# Mutating a minibinder against an Amycolatopsis HEPN domain protein

Our target was the SAV-6107-like HEPN domain-containing protein from Amycolatopsis.

Target sequence: MPNMSVSERPEKSLAWNLHVELASRISAVRLGPDEGLLSEALSSLYQVFTEARRALAEHPPERSLTSDSLHQVVFRLLNDGLRPFLAKWHPLLDAHLERRPSRASQFEHERAWDQAGQLRAELAELQVLLRDATERLAELAGAGSLLMAVR

Starting binder: MNAAANGYPSPEDKAEMEALMKKINELIAEKAAKGGKSEELSKEIKKPWLKLLSLLDNYPNFEVFFPAN

Every structure and binding effect you will meet here was predicted by a model, and none was measured.

## 1. Candidate p.Met21Val

We began in the binder's first helix with p.Met21Val, where methionine had no steady contact with the target. Computed binding went up. Valine rested against target Leu65, and nearby binder residues joined in: Ile24 reached that leucine, and Asn25 reached both it and target Ser64. The shorter side chain probably let the helix settle against this target loop. This became the parent sequence, the basis for further mutations.

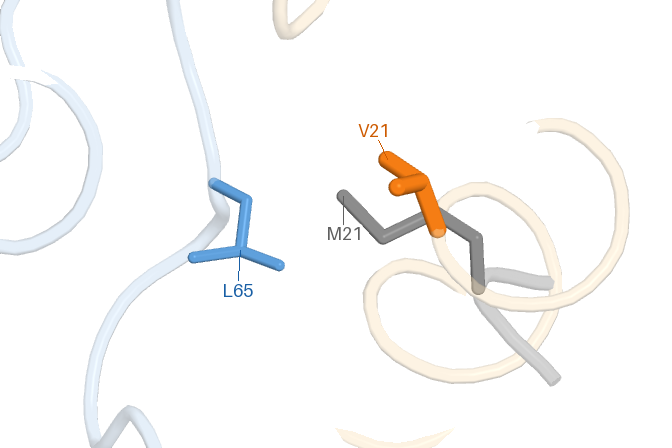
The p.Met21Val site beside target Leu65, with the old side chain in gray, the new one in orange and the target in blue. Dashes in these pictures mark polar contacts in a single prediction; only those that persist from model to model count as bonds in the text.

## 2. Candidate p.Ile45Tyr + p.Lys46His

In the second helix, p.Ile45Tyr + p.Lys46His replaced residues that touched target Pro61 and Pro60, respectively. Computed binding went down sharply. Both new residues met target Pro60 and hydrogen-bonded to the target backbone, but the binder's tail lost contacts with target His71, Arg76 and Asn79. Accommodating the rings may have disturbed the fit farther away, although we could not blame either mutation alone.

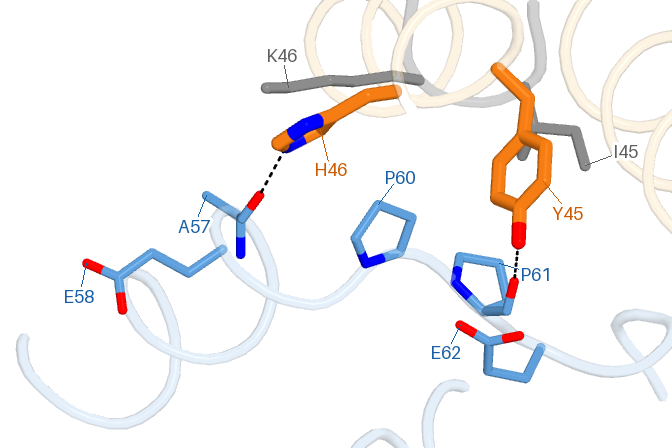
Mutations p.Ile45Tyr + p.Lys46His with target Ala57, Glu58, Pro60, Pro61 and Glu62.

## 3. Candidate p.Asn25Ile

With p.Asn25Ile, we changed a first-helix asparagine that lay against target Ser64 and Leu65 and hydrogen-bonded to the latter's backbone. Computed binding went down. Isoleucine found no lasting partner, and binder Val21 and Ile24 lost touch with target Leu65. A hydrocarbon side chain cannot make that hydrogen bond, which had probably helped hold the loop beside the helix.

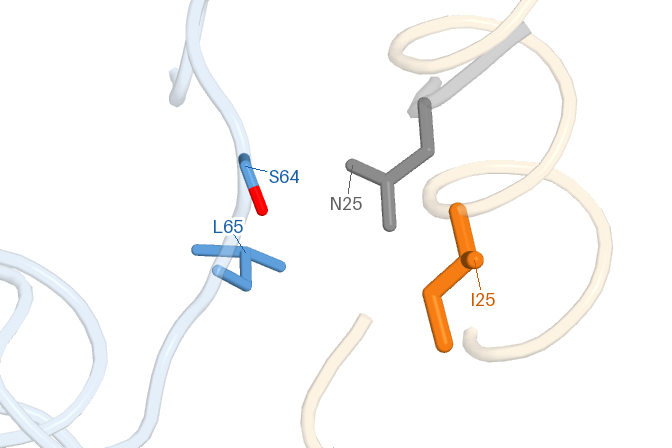
The p.Asn25Ile site with target Ser64 and Leu65.

## 4. Candidate p.Pro60Ser + p.Phe65Glu

Next came p.Pro60Ser + p.Phe65Glu in the binder's C-terminal tail, where the proline leaned on target Arg83 and the phenylalanine only grazed target Gln72. Together they sent computed binding up. Binder Glu65 formed a salt bridge with target Arg76, while Ser60 made only glancing contacts. Trading an underused ring for a complementary charge was a plausible explanation, though the pair did not isolate it. Both mutations entered the parent sequence.

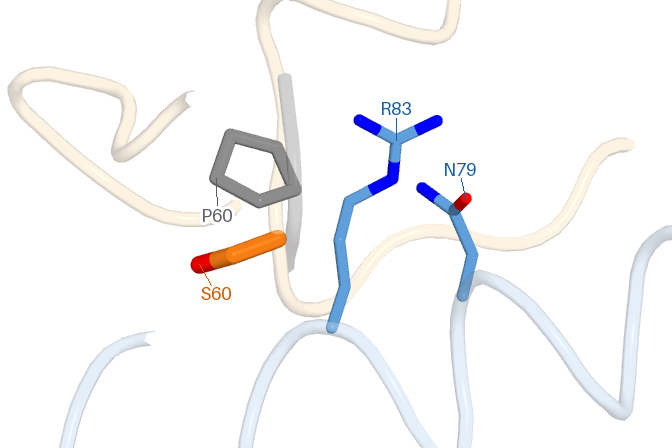
A view of p.Pro60Ser with target Asn79 and Arg83.

## 5. Candidate p.Ile24Trp + p.Lys46Tyr

The pair p.Ile24Trp + p.Lys46Tyr involved both helices: the isoleucine had touched target Leu65, and the lysine target Pro60. Computed binding went a long way down. The model could no longer place the binder reliably, so we had no new contacts to interpret. Perhaps the large rings crowded the target loop, but that remained a guess.

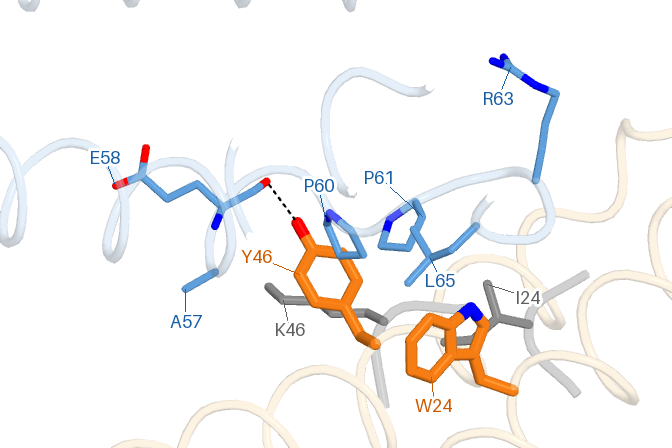
Mutations p.Ile24Trp + p.Lys46Tyr among target residues including Pro60, Pro61 and Leu65.

## 6. Candidate p.Asn2Leu + p.Asn25Gln

In p.Asn2Leu + p.Asn25Gln, the first asparagine sat near the N-terminus without a steady partner, while the second held target Ser64 and Leu65. Here computed binding went down. Binder Leu2 stayed unengaged. Glutamine preserved the hydrogen bond to the backbone of target Leu65 but lost the snug packing, and binder Val21 also left that leucine. The site seemed to suit asparagine's length as well as its amide, though the N-terminal mutation could have contributed.

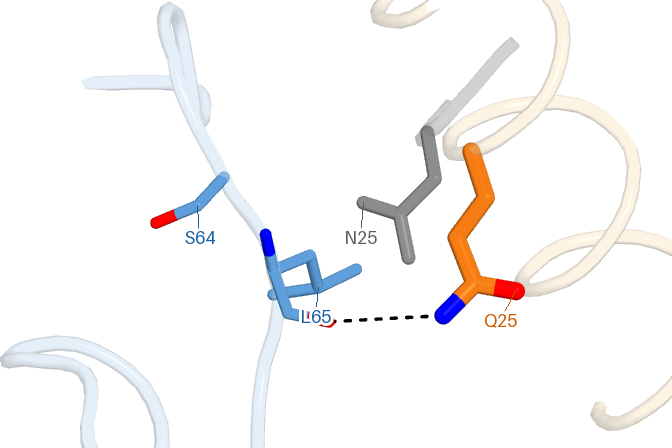
Target Ser64 and Leu65 beside p.Asn25Gln.

## 7. Candidate p.Asp57Glu + p.Ala68Arg

Then we had p.Asp57Glu + p.Ala68Arg. The aspartate, in the second helix, formed salt bridges with target Arg53 and Arg83, and the tail alanine skimmed target Ser67. Computed binding moved down. Glutamate kept the bridge to target Arg53 but lost Arg83, while binder Arg68 remained peripheral. The charge at binder position 57 was unchanged, so geometry was a likely factor: the longer acid may have sat poorly between the arginines.

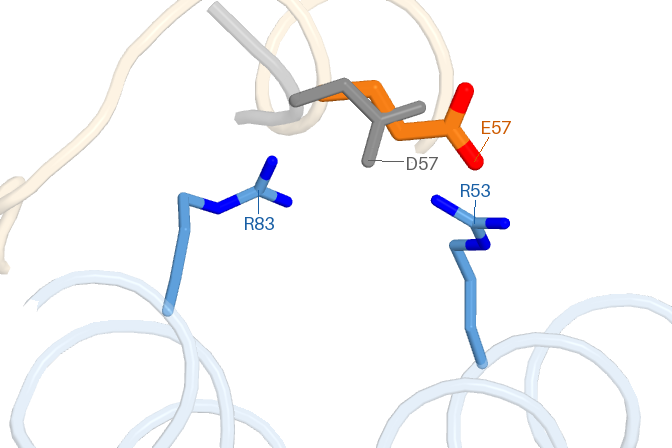
The p.Asp57Glu site with target Arg53 and Arg83.

## 8. Candidate p.Pro67Tyr

Near the end of the tail, p.Pro67Tyr replaced a proline whose backbone hydrogen-bonded to that of target Ser67. This took computed binding down. The binder shifted, with tyrosine now against target His90, and binder Trp49 lost target Leu65. Proline restricts backbone motion, and it had probably helped keep the tail in register.

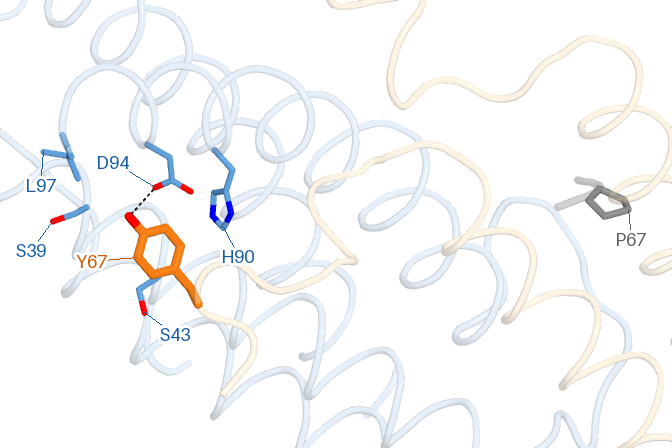
Mutation p.Pro67Tyr, with the old binder overlaid on the new pose, near target residues including His90, Asp94 and Leu97.

## 9. Candidate p.Leu53Gln + p.Glu65Asp

With p.Leu53Gln + p.Glu65Asp, we altered a second-helix leucine nestled among target Arg53, Leu56, Ala57 and Phe75, along with the glutamate paired with target Arg76. Computed binding went down. Aspartate kept the salt bridge. Glutamine hydrogen-bonded to the backbone of target Arg53 and Ala57 but lost target Leu56. Burying an amide in this largely nonpolar patch may have cost more than those bonds returned, although the shorter acid could also have mattered.

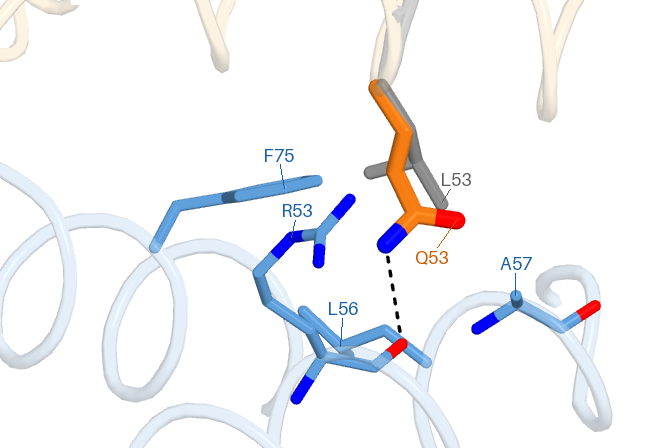
Target Arg53, Leu56, Ala57 and Phe75 around p.Leu53Gln.

## 10. Candidate p.Asn2Asp + p.Asp57Gln

The combination p.Asn2Asp + p.Asp57Gln changed the unengaged N-terminal asparagine and the aspartate bridging target Arg53 and Arg83. Down went computed binding. Binder Asp2 found no steady partner. Glutamine still touched target Arg53 and had a backbone hydrogen bond with Arg83, but the salt bridges were gone. A neutral amide was probably a poor substitute beside these positive charges.

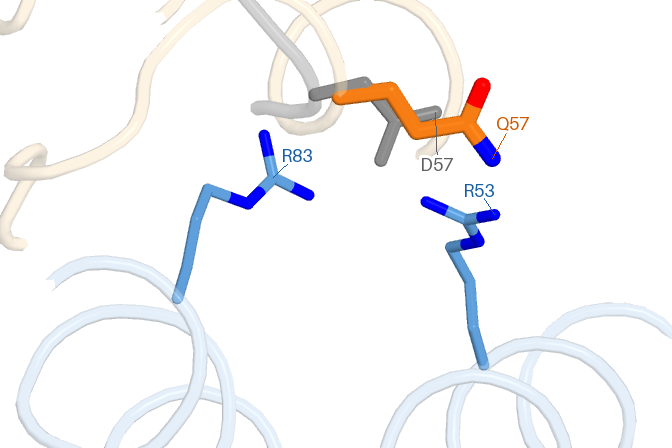
A view of p.Asp57Gln with target Arg53 and Arg83.

## 11. Candidate p.Pro67Leu

Mutation p.Pro67Leu put an aliphatic side chain in place of the tail proline that shared a backbone hydrogen bond with target Ser67. Computed binding went down. Leucine made no persistent contact, the binder moved, and its Trp49 again lost target Leu65. Since tyrosine and leucine behaved alike, the common cause was probably the loss of proline's backbone constraint.

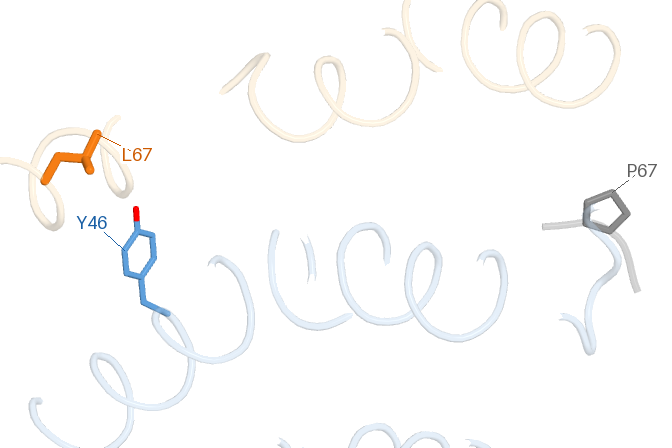
Mutation p.Pro67Leu and target Tyr46, with the old binder superimposed on the new pose.

## 12. Candidate p.Lys46Pro

What about p.Lys46Pro, at the second-helix lysine resting against target Pro60? Computed binding stayed about level, and the parent sequence was retained. The new proline kept that contact, although binder Ile45 lost target Pro61. You might have expected a penalty for proline in a helix, and the contacts did not explain its absence. They did suggest that this site needed modest packing more than positive charge.

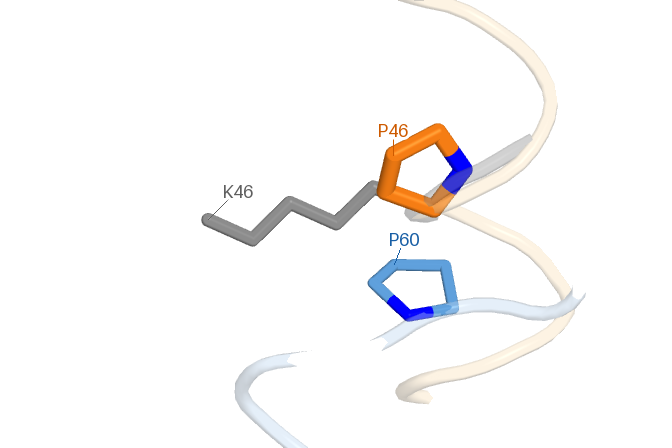
The p.Lys46Pro site beside target Pro60.

## 13. Candidate p.Asp57Asn

In p.Asp57Asn, an amide of nearly the same size replaced the acid between target Arg53 and Arg83. Computed binding went down. Asparagine stayed in touch with both arginines but could not form salt bridges. With no accompanying mutation, this was our cleanest evidence that charge mattered here. Notably, glutamate, glutamine and asparagine had all lost the salt bridge to target Arg83.

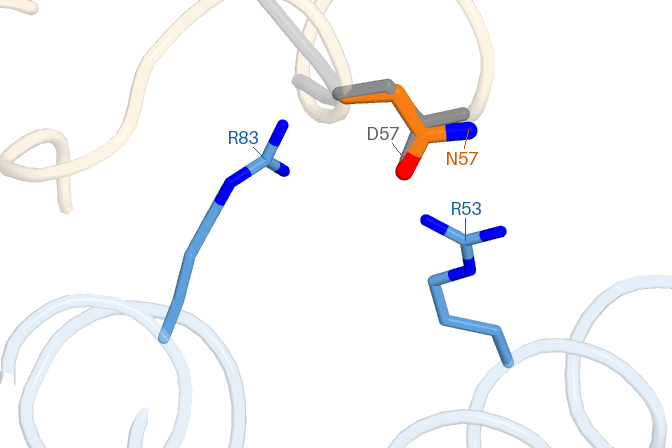
Target Arg53 and Arg83 beside p.Asp57Asn.

## 14. Candidate p.Glu63Lys + p.Val64Leu

Back in the tail, we came to p.Glu63Lys + p.Val64Leu. The glutamate formed a salt bridge with target Arg76 while lying close to target Asp80, and the valine touched target Phe75 and had a backbone hydrogen bond with Gln72. Computed binding went up.

Lysine gave up the bridge and lay against target Asp80, while leucine kept valine's contacts. Relief of repulsion between acids, or a fuller fit against the ring, might have explained the gain, although binder Glu65 now sat near target Asp80. Both mutations joined the parent sequence.

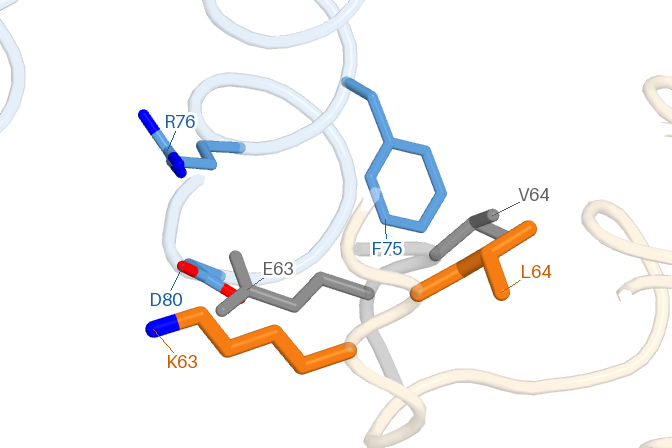
Mutations p.Glu63Lys + p.Val64Leu with target Phe75, Arg76 and Asp80.

## 15. Candidate p.Ile28Gln + p.Glu65Tyr

The pair p.Ile28Gln + p.Glu65Tyr changed a first-helix isoleucine lying along target Pro61, Arg63 and Ser64, and the tail glutamate near target Arg76 and Asp80. It brought computed binding down. Glutamine hydrogen-bonded to the target loop's backbone, but tyrosine found no stable partner, and the binder repositioned. Losing the salt bridge to target Arg76 may have loosened the tail, though we could not separate that from the helix mutation.

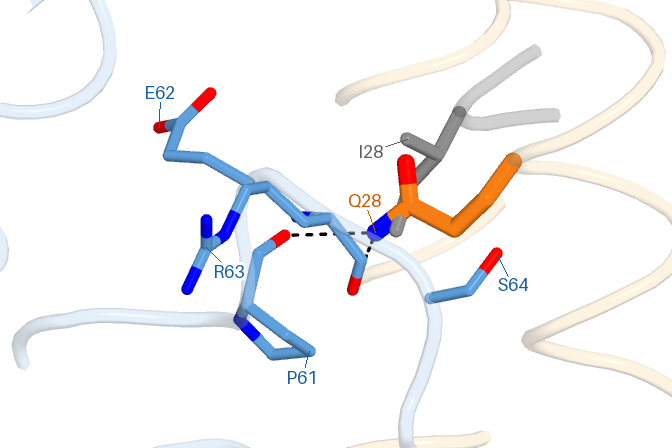
A view of p.Ile28Gln with target Pro61, Glu62, Arg63 and Ser64.

## 16. Candidate p.Val21Leu + p.Phe66Trp

Both side chains grew in p.Val21Leu + p.Phe66Trp. The valine had touched target Leu65, and the tail phenylalanine had fitted among target Leu65, Thr66, His71 and Gln72. Computed binding went down. Leucine kept its partner. Tryptophan reached target Phe75 but lost Thr66, His71 and the backbone hydrogen bond with Gln72. The extra bulk of one or both residues may have overfilled the space around target Leu65.

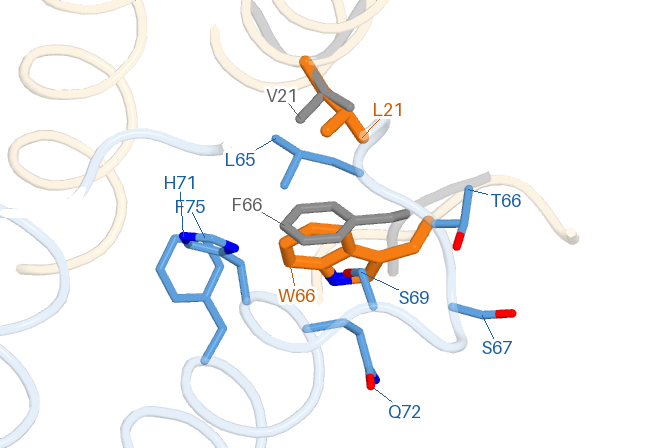
Mutations p.Val21Leu + p.Phe66Trp among target residues including Leu65, Thr66, His71, Gln72 and Phe75.

## 17. Candidate p.Met1Ser + p.Ser60Pro

With p.Met1Ser + p.Ser60Pro, we replaced the terminal methionine, which touched target Tyr46, Phe49, Arg83 and Leu86, and restored proline where serine met target Arg83. Computed binding was essentially unchanged, so the parent sequence stood. Binder Ser1 was unengaged, while the proline kept the arginine contact and added a backbone hydrogen bond with target Asn79. Either methionine's contacts were worth little, or the mutations offset each other.

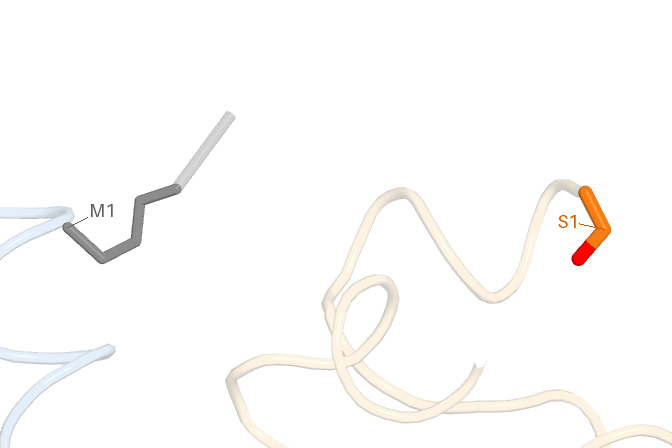
The p.Met1Ser site, with the old binder overlaid on the new pose and no target residue near enough to draw.

## 18. Candidate p.Pro48Thr + p.Leu56Asn

In the second helix, p.Pro48Thr + p.Leu56Asn changed a proline with no regular target partner and a leucine touching target Phe75. Computed binding went up. Asparagine stayed against that ring and added a hydrogen bond to target Asn79, while threonine remained outside the interface. The amide may have suited the polar rim of this patch, and removing proline may have steadied the helix. Both were carried into the parent sequence, with their shares of the credit unresolved.

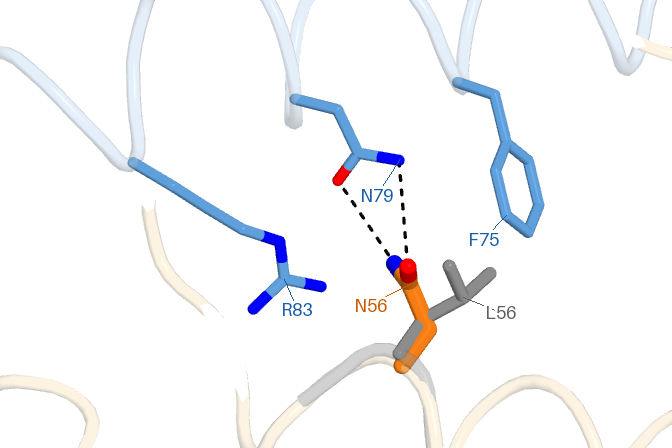
Target Phe75, Asn79 and Arg83 around p.Leu56Asn.

## 19. Candidate p.Ala3Ser + p.Leu64Met

In p.Ala3Ser + p.Leu64Met, the N-terminal alanine had no lasting contact, while the tail leucine touched target Phe75 and had a backbone hydrogen bond with Gln72. Computed binding hardly moved. Serine stayed unengaged and methionine reproduced leucine's contacts, although binder Leu52 lost target Phe75. The tail site apparently accepted either hydrophobic side chain, and the parent sequence was kept.

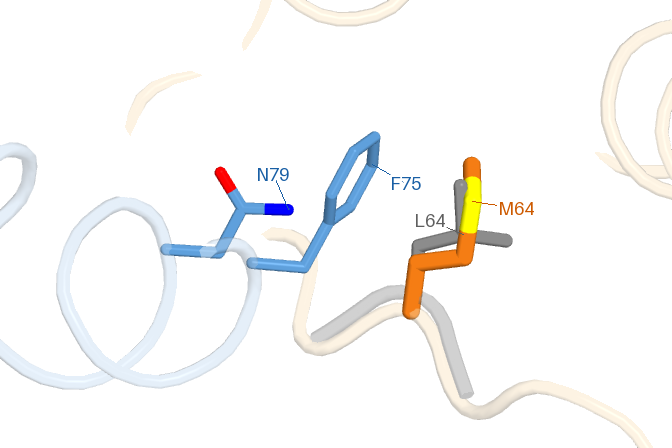
The p.Leu64Met site with target Phe75 and Asn79.

## The resulting design and what the predictions favored

The best design was candidate 18, carrying p.Met21Val + p.Pro48Thr + p.Leu56Asn + p.Pro60Ser + p.Glu63Lys + p.Val64Leu + p.Phe65Glu. Relative to the start, computed binding had gone up greatly, and its interface was predicted with confidence.

Final binder: MNAAANGYPSPEDKAEMEALVKKINELIAEKAAKGGKSEELSKEIKKTWLKLLSLNDNYSNFKLEFPAN

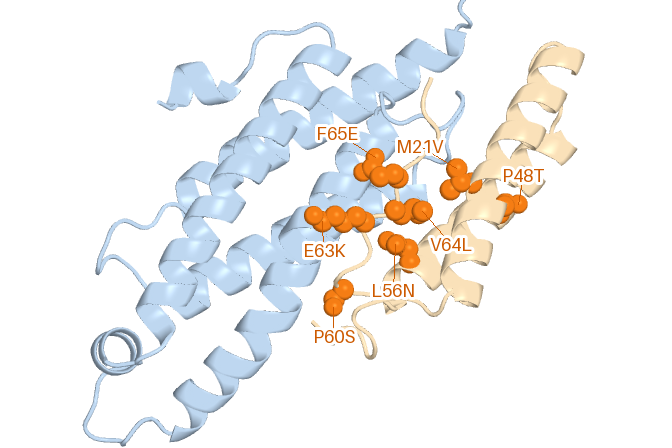
The whole final complex, with the target in pale blue, the binder in pale orange and side chains that differ from the start as orange spheres.

So what did this target want? On the binder's first helix, the predictions favored aliphatic Val21, Ile24 and Ile28 against the target loop from Pro61 to Leu65, with the short amide of binder Asn25 bonding to its backbone. On the second helix, they favored a hydrophobic face of Trp49, Leu50, Leu52 and Leu53 over target Leu56, Ala57 and Phe75, although only binder Leu53 was varied within that face. Alongside it, binder Asn56 met target Asn79, and binder Asp57 supplied the preferred short acid between target Arg53 and Arg83.

In the binder's tail, the favored arrangement placed Lys63 beside target Asp80, leucine or methionine at position 64 against target Phe75, and Glu65 opposite target Arg76. Binder Phe66 fitted between target Leu65 and Gln72, and binder Pro67 appeared to hold the tail in place.

The predictions argued against neutralizing or lengthening binder Asp57 and against replacing its Asn25 or Pro67. Above all, they disfavored paired aromatic substitutions on the helices facing the target loop. New hydrogen bonds were no guarantee of higher computed binding, and they looked most useful where the surrounding fit survived.